The target is molybdenum cofactor biosynthesis protein MoaD, from a hydrocarbon metagenome: MKVNLRFFARFRELIGTEVEVDAEDGATVADAIRQACAGSPEGRAAIFSDSGTFQEHVILMLNGKRLDAGIAADTKVADGDLIAVFPPVAGG

The starting binder is a nanobody, numbered sequentially along its chain: QVQLQESGGGLVQAGGSLRLSCAASGNLSSNVIMGWYRQAPGKEREFVAGIFDGKTHYADSVKGRFTISRDNAKNTVYLQMNSLKPEDTAVYYCAALDLERLAEYWGQGTQVTVSS

Folding the sequences together gives this model.
């Protein structure tokens, strides 16, 4: 299934403005973002910690709605989904 | 179309202070991340400070010295820079990331130079 990703600011510079991934059935939002970073080790490190969780305060949008980064590993993607990834802002 | 206009840059001695302003004009949504980035010669542009929904975030190198604030009525964001160091020398860019429009906007930058 096709998932489209948009990256902004430093993430755009490291990864690219738009990335389309071909995600397997059952893939999550986090899986799709990780797949989009495959060609950019710096991009992956900017978005994900060494443990594989999102860096603090990364902002995610799924189909125009805010998605908490803490549940992105549990949120499945669907064909035609649009994921937008914005760099960190204030914690808490 | 949205435009960002920075002001307040300049030359200051180490230990001094500057306040940057960024006025946004045009049709931003209500769901916008505002922030400051900087780029020193020969370096990549780096995040400095951001504000969204009343919450702030700072790069480790500026935490405790810089304060970002926003006047929603004037659609203006500020960066108060205290205890400036020579390594803070850079062009400072204002950025607006519009979550609803999926758009990013950048100012032209303002030079900050900190002499020893």
């Amino acid at each position: 299934m096709k998932v489209n990703l948009r990256f902004f600011a430093r993430f755009r510079e490291l990864i690219g403005t738009e990335v389309e991934v071909d995600a397997e059935d059952g893939a999550t939002v986090a899986d799709a973002i990780r797949q989009a970073c495959a060609g950019s080790p710096e991009g992956r490190a900017a978005i994900f910690s060494d443990s594989g969780t999102f860096q603090e305060h990364v902002i995610l949008m799924l189909n125009g709605k805010r998605l908490d980064a803490g549940i992105a590993a549990d949120t499945k993607v669907a064909d035609g989904d649009l994921i937008a990834v914005f760099p960190p802002v204030a914690g808490g | 179309q949205v435009q960002l206009q920075e002001s307040g840059g300049g030359l200051v001695q180490a230990g001094g202070s500057l306040r940057l302003s960024c006025a946004a004009s045009g049709n931003l949504s209500s769901n916008v991340i505002m922030g400051w980035y900087r780029q020193a010669p020969g370096k990549e542009r780096e995040f400095v400070a951001g504000i969204f929904d009343g919450k702030t975030h700072y790069a480790d190198s500026v935490k405790g010295r810089f304060t970002i604030s926003r006047d929603n009525a004037k659609n203006t964001v500020y960066l108060q820079m205290n205890s400036l160091k020579p390594e803070d020398t850079a062009v400072y860019y204002c950025a607006a990331l519009d979550l609803e429009r999926l758009a990013e906007y950048w100012g032209q930058g303002t030079q900050v130079t900190v002499s020893s």

All structures and binding effects described here are computed predictions, and none has been measured.

The first mutant combines H57G in CDR2 with L97I in CDR3, and it is predicted to strengthen binding. The binder's H57 lies against the target's H57, V89 and A90. Glycine gives up that side chain and forms a backbone-to-backbone hydrogen bond with target V89. At position 97, isoleucine keeps leucine's contacts with target F86 and P87 and trades A9 for the larger, aromatic F8. Either change could account for the gain. Both are carried forward, and this mutant becomes the current lead.

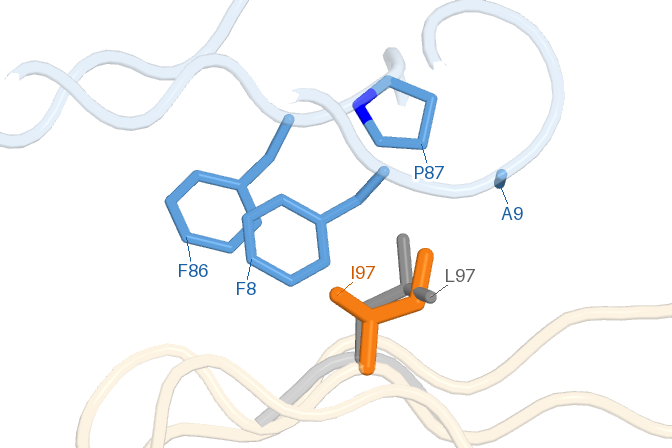
L97I beside target F8, A9, F86 and P87, with the old side chain in gray, the new one in orange and target residues in blue. Only one of the repeated predictions is pictured each time, with dashes for its possible hydrogen bonds; the text follows the consensus of the predictions, so the two can differ.

F52D, in CDR2, ranks far lower than the current lead. Phenylalanine covers the target's hydrophobic I59 and V89, while aspartate leaves both and makes a salt bridge with target R66. The binder's I97 also loses contact with target P87. The new charge pair apparently cannot repay the lost nonpolar contact, so F52 stays.

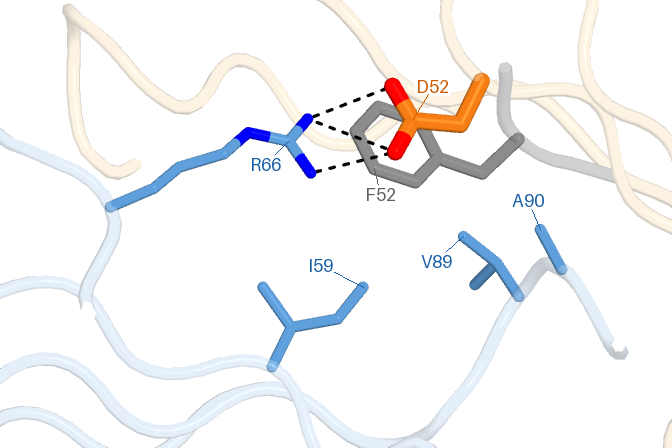
F52D with target I59, R66, V89 and A90.

Pairing T56Y in CDR2 with E104F in CDR3 is predicted to weaken binding greatly. The mutant cannot be placed reliably on the target, so only the old contacts offer clues. T56 merely grazes target V89, A90 and G91. E104 does much more: it lies against target F8 and R12, hydrogen-bonds to the backbone of A9 and forms a salt bridge with R12. A phenylalanine side chain can make neither polar interaction, which makes E104F the likelier cause. Neither change is kept.

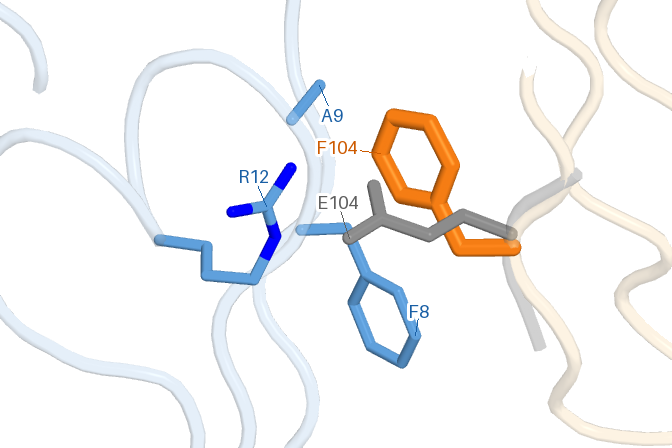
E104F laid onto the earlier design's pose, with target F8, A9 and R12.

The mutant with N31D in CDR1 and L99V in CDR3 ranks lower. Position 31 has no consistent contact with the target as either asparagine or aspartate, and valine at 99 meets the same target residues as leucine, M61 and F86. The shorter valine may fill that space less well, or the added charge may matter, but the contacts do not settle it. Both changes are dropped.

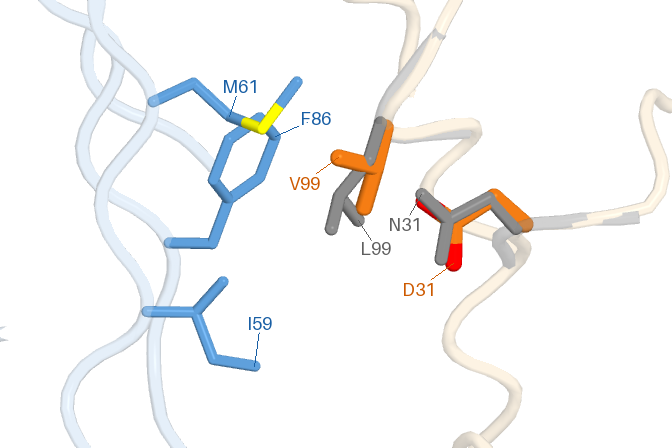
L99V and N31D, with target I59, M61 and F86.

With L99M alone, binding is predicted to strengthen. Methionine keeps leucine's contacts with target M61 and F86 and also reaches I59. Its long, flexible, nonpolar side chain plausibly follows this hydrophobic patch better than a branched one does. L99M joins H57G and L97I in the current lead.

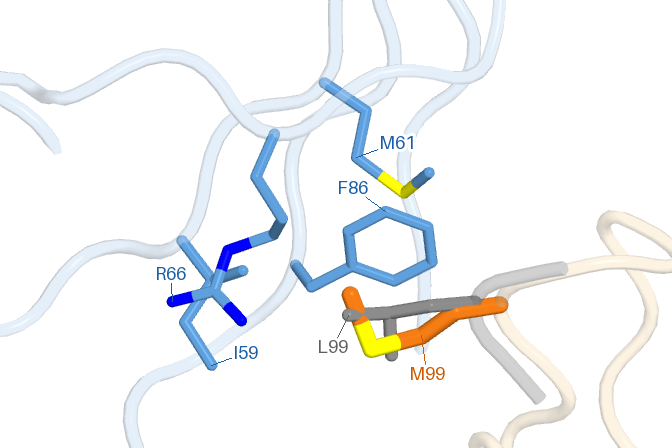
L99M with target I59, M61, R66 and F86.

G50S, in CDR2, leaves the ranking about the same. Glycine only brushes target V89, and serine comes just as lightly against P88 and V89. Elsewhere, the binder's F52 loses target I59 and its M99 loses target M61. There seems to be room for a small side chain here, but serine gains little by occupying it. The current lead keeps glycine.

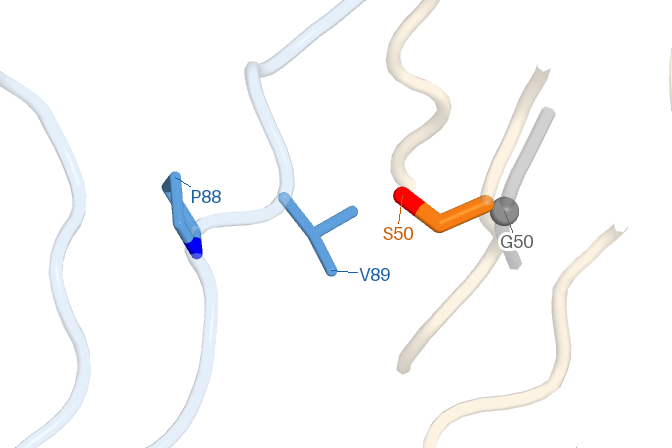
G50S with target P88 and V89.

F52W together with E104F ranks far lower, and the model yields no dependable complex. Tryptophan keeps position 52 aromatic but may be too bulky for phenylalanine's place against target I59 and V89. E104F again removes the carboxylate that binds target R12 and the A9 backbone. Two mutants sharing E104F have now fared alike, which casts suspicion on that change and leaves the effect of tryptophan unknown. Both are discarded.

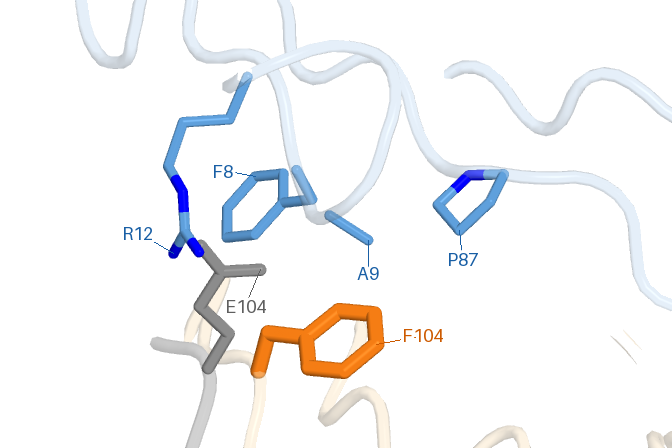
E104F with target F8, A9, R12 and P87.

For G50M, the prediction is much weaker binding. Methionine makes contact with target P87 and V89, where glycine hardly reached V89, and the binder's F52 comes away from target I59. Serine lost that same I59 contact at no evident cost, so the loss alone does not explain the drop. More likely, the long side chain crowds the space beside the target's C-terminal loop. The change is not kept.

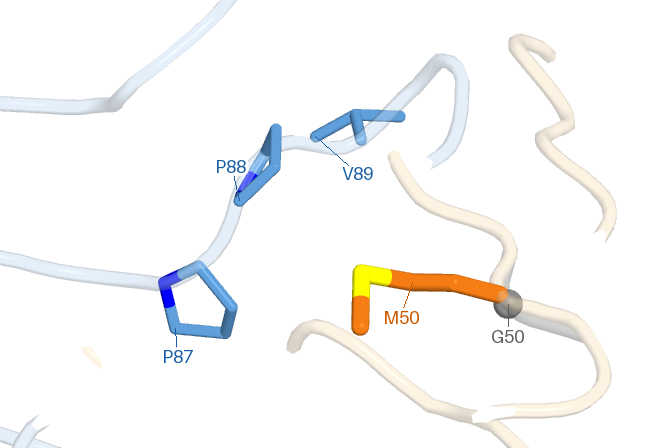
G50M with target P87, P88 and V89.

A mutant carrying both G57W and I97W ranks far lower. Its position on the target is too uncertain to read contacts from. In the current lead, G57 sits at the edge of target V89 and A90, and I97 fits against F8, F86 and P87. Tryptophan could obstruct the close approach of the backbones at the first site or overfill the second. G57 and I97 both stay.

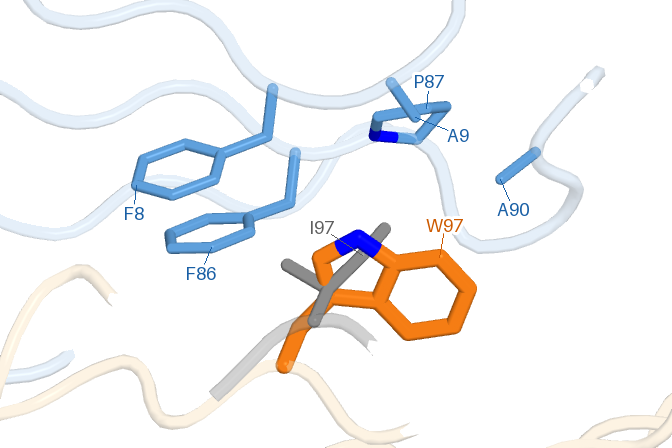
I97W with target F8, A9, F86, P87 and A90.

Two CDR3 changes, L102I and E104I, are together predicted to weaken binding sharply. No trustworthy binding mode emerges. L102 rests on target F8 and hydrogen-bonds through its backbone to R6, an arrangement that isoleucine's branch next to the backbone might disturb. Isoleucine at 104, like phenylalanine, can neither pair with target R12 nor accept a hydrogen bond from the A9 backbone. Nonpolar character seems a poor substitute for that charge, and the current lead is unchanged.

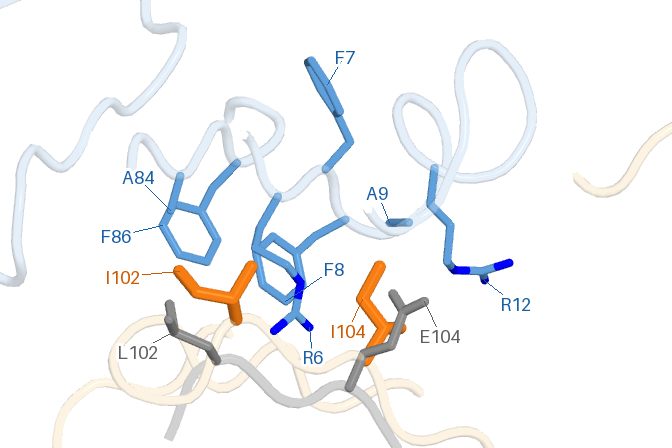
L102I and E104I laid onto the earlier design's pose, with target R6, F7, F8, A9, R12, A84 and F86.

Combining F52D with L102T gives a far lower rank. Aspartate again pairs with target R66, this time staying in touch with V89 but still losing I59. Threonine keeps the backbone hydrogen bond to target R6 and adds another bond to that residue, while giving up leucine's contact with F8. The binder's E104 also lies less closely against target R12. F52D was very costly alone, so threonine's share is unclear, but its extra bond does not rescue the mutant. Neither change goes forward.

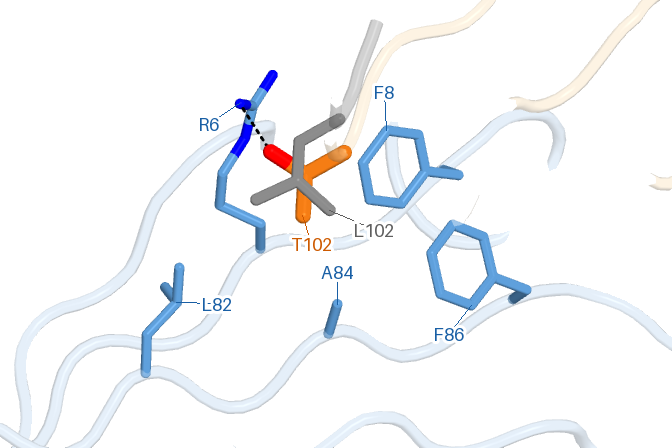
L102T with target R6, F8, L82, A84 and F86.

G50N with F52L, both in CDR2, is predicted to strengthen binding greatly. Asparagine hydrogen-bonds to the backbone of target P88 and settles against V89, which glycine scarcely touched. Leucine keeps phenylalanine's contact with V89 and lets go of I59. Two other binder residues gain contacts, I33 with target P87 and L102 with target F86.

Asparagine's amide suits an exposed backbone carbonyl, offering a bond that methionine cannot make and serine does not. The smaller leucine may leave room for it while keeping position 52 nonpolar, although neither change is tested alone. The pair is added to the current lead.

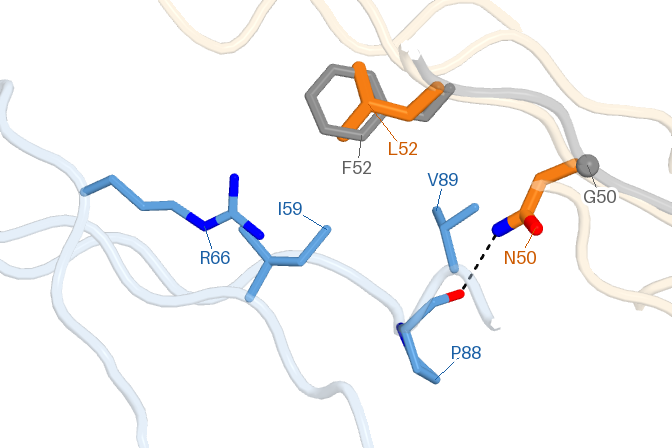
F52L and G50N with target I59, R66, P88 and V89.

N50D plus L52N ranks far lower, with no convincing placement on the target. Aspartate is close to asparagine in shape, but it lacks the amide hydrogens needed to donate a bond to the backbone carbonyl of target P88. Asparagine at 52 puts a polar group where leucine covered target V89. Either could undo this part of the interface, and N50 and L52 are retained.

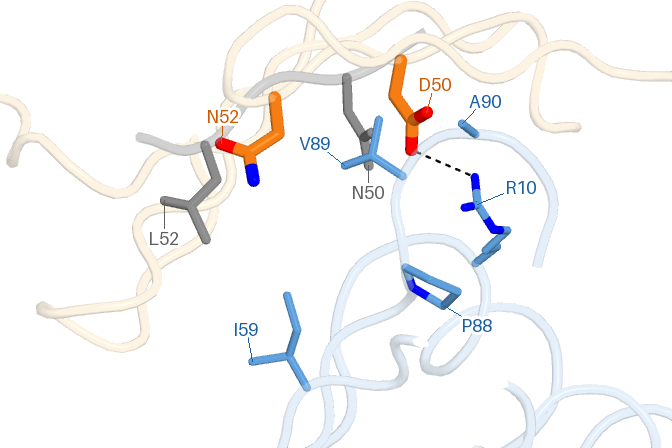
N50D and L52N with target R10, I59, P88, V89 and A90.

The CDR1 change I33L is predicted to weaken binding. Leucine touches the same target residues as isoleucine, P87 and V89, but the binder's L52 loses its contact with V89. The two side chains differ only in where they branch, which suggests that the shape at 33 helps neighboring residues fit around V89. Isoleucine stays.

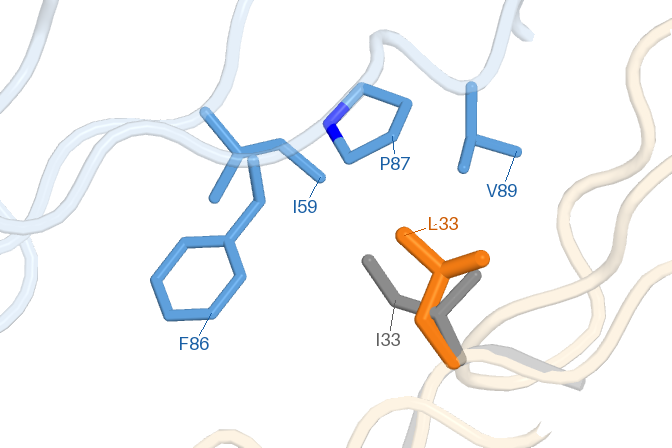
I33L with target I59, F86, P87 and V89.

With T56R and M99D, the rank falls a long way. The mutant has no well-defined position on the target. In the current lead, T56 shares a backbone-to-backbone hydrogen bond with target A90, and M99 lies against target F86. Arginine could in principle keep a backbone bond, whereas aspartate brings a charge to a hydrophobic surface. M99D is therefore the more probable cause, and both changes are set aside.

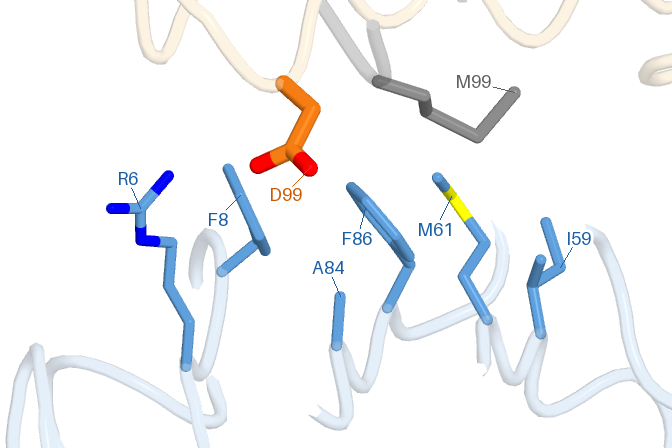
M99D with target R6, F8, I59, M61, A84 and F86.

T56I paired with L102V is expected to weaken binding. Isoleucine loses the backbone bond to target A90 and only skims V89 and A90. Valine keeps the backbone bond to target R6 and touches R6 and F8, but it no longer reaches F86. The binder's E104 picks up a contact with target F8, evidently too little to offset these losses. The current lead stands.

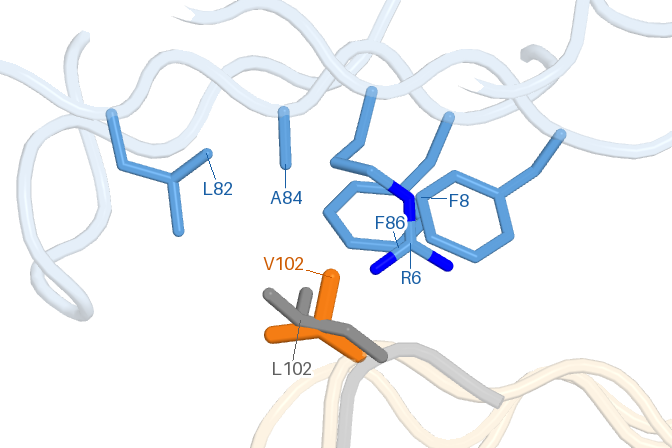
L102V with target R6, F8, L82, A84 and F86.

When T56I comes with the CDR3 change A103L, the mutant ranks about level with the current lead. Here isoleucine keeps the backbone bond to target A90, so that bond does not require threonine. Position 103 has only marginal contact with target F8 as either alanine or leucine. T56I thus appears tolerable, which points to L102V as the likelier source of the previous mutant's drop. Neither T56I nor A103L is adopted.

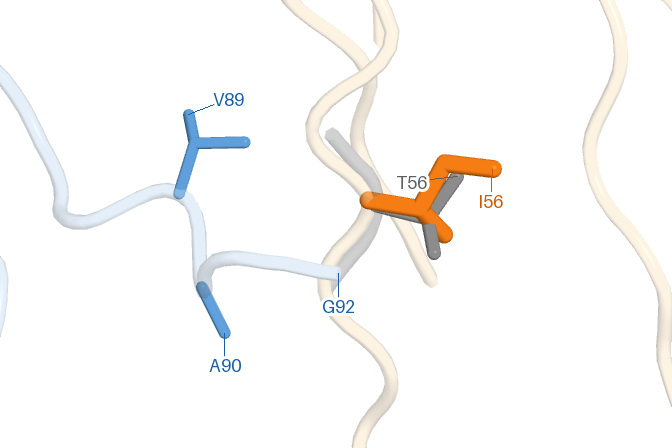
T56I with target V89, A90 and G92.

The best design overall carries G50N, F52L, H57G, L97I and L99M. It ranks far higher than the starting nanobody, and its interface is predicted with confidence: QVQLQESGGGLVQAGGSLRLSCAASGNLSSNVIMGWYRQAPGKEREFVANILDGKTGYADSVKGRFTISRDNAKNTVYLQMNSLKPEDTAVYYCAAIDMERLAEYWGQGTQVTVSS

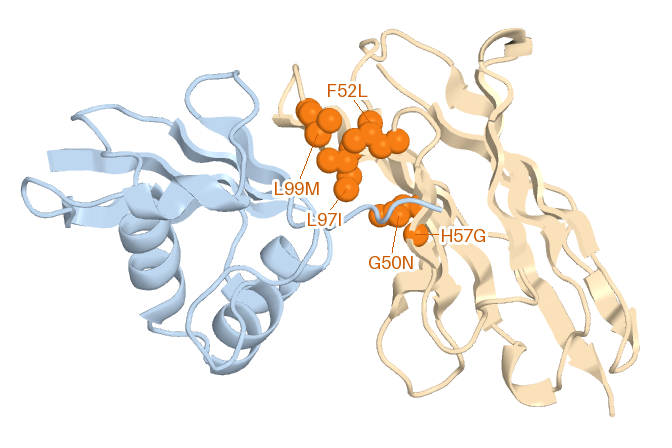
The whole final complex, with the target in pale blue, the binder in pale orange and the side chains that differ from the start as orange spheres.

Against this target, the predictions favor closely fitted nonpolar side chains over F8, F86, P87 and V89. On the binder, that means isoleucine at 33 and 97, methionine at 99 and leucine at 52 and 102, with the evidence for I97, L52 and L102 coming largely from paired changes.

The favored polar contacts surround this patch. The binder's N50 donates a hydrogen bond to the backbone of target P88, while the backbones of T56 and L102 bond to target A90 and R6. Glycine at 57 may help CDR2 approach the target closely. E104 supplies an acidic group for target R12 and the A9 backbone, and every mutant that replaces it ranks far lower, though each has a second change. The framework's E44 forms a salt bridge with target R10, whose contribution is untested.

The predictions argue against aspartate at 52, even when it gains a salt bridge, against methionine at 50 and against leucine at 33. Less directly, they also disfavor a charge at 50 or 99, shorter side chains at 99 or 102, tryptophan at both 57 and 97, and a nonpolar residue at 104.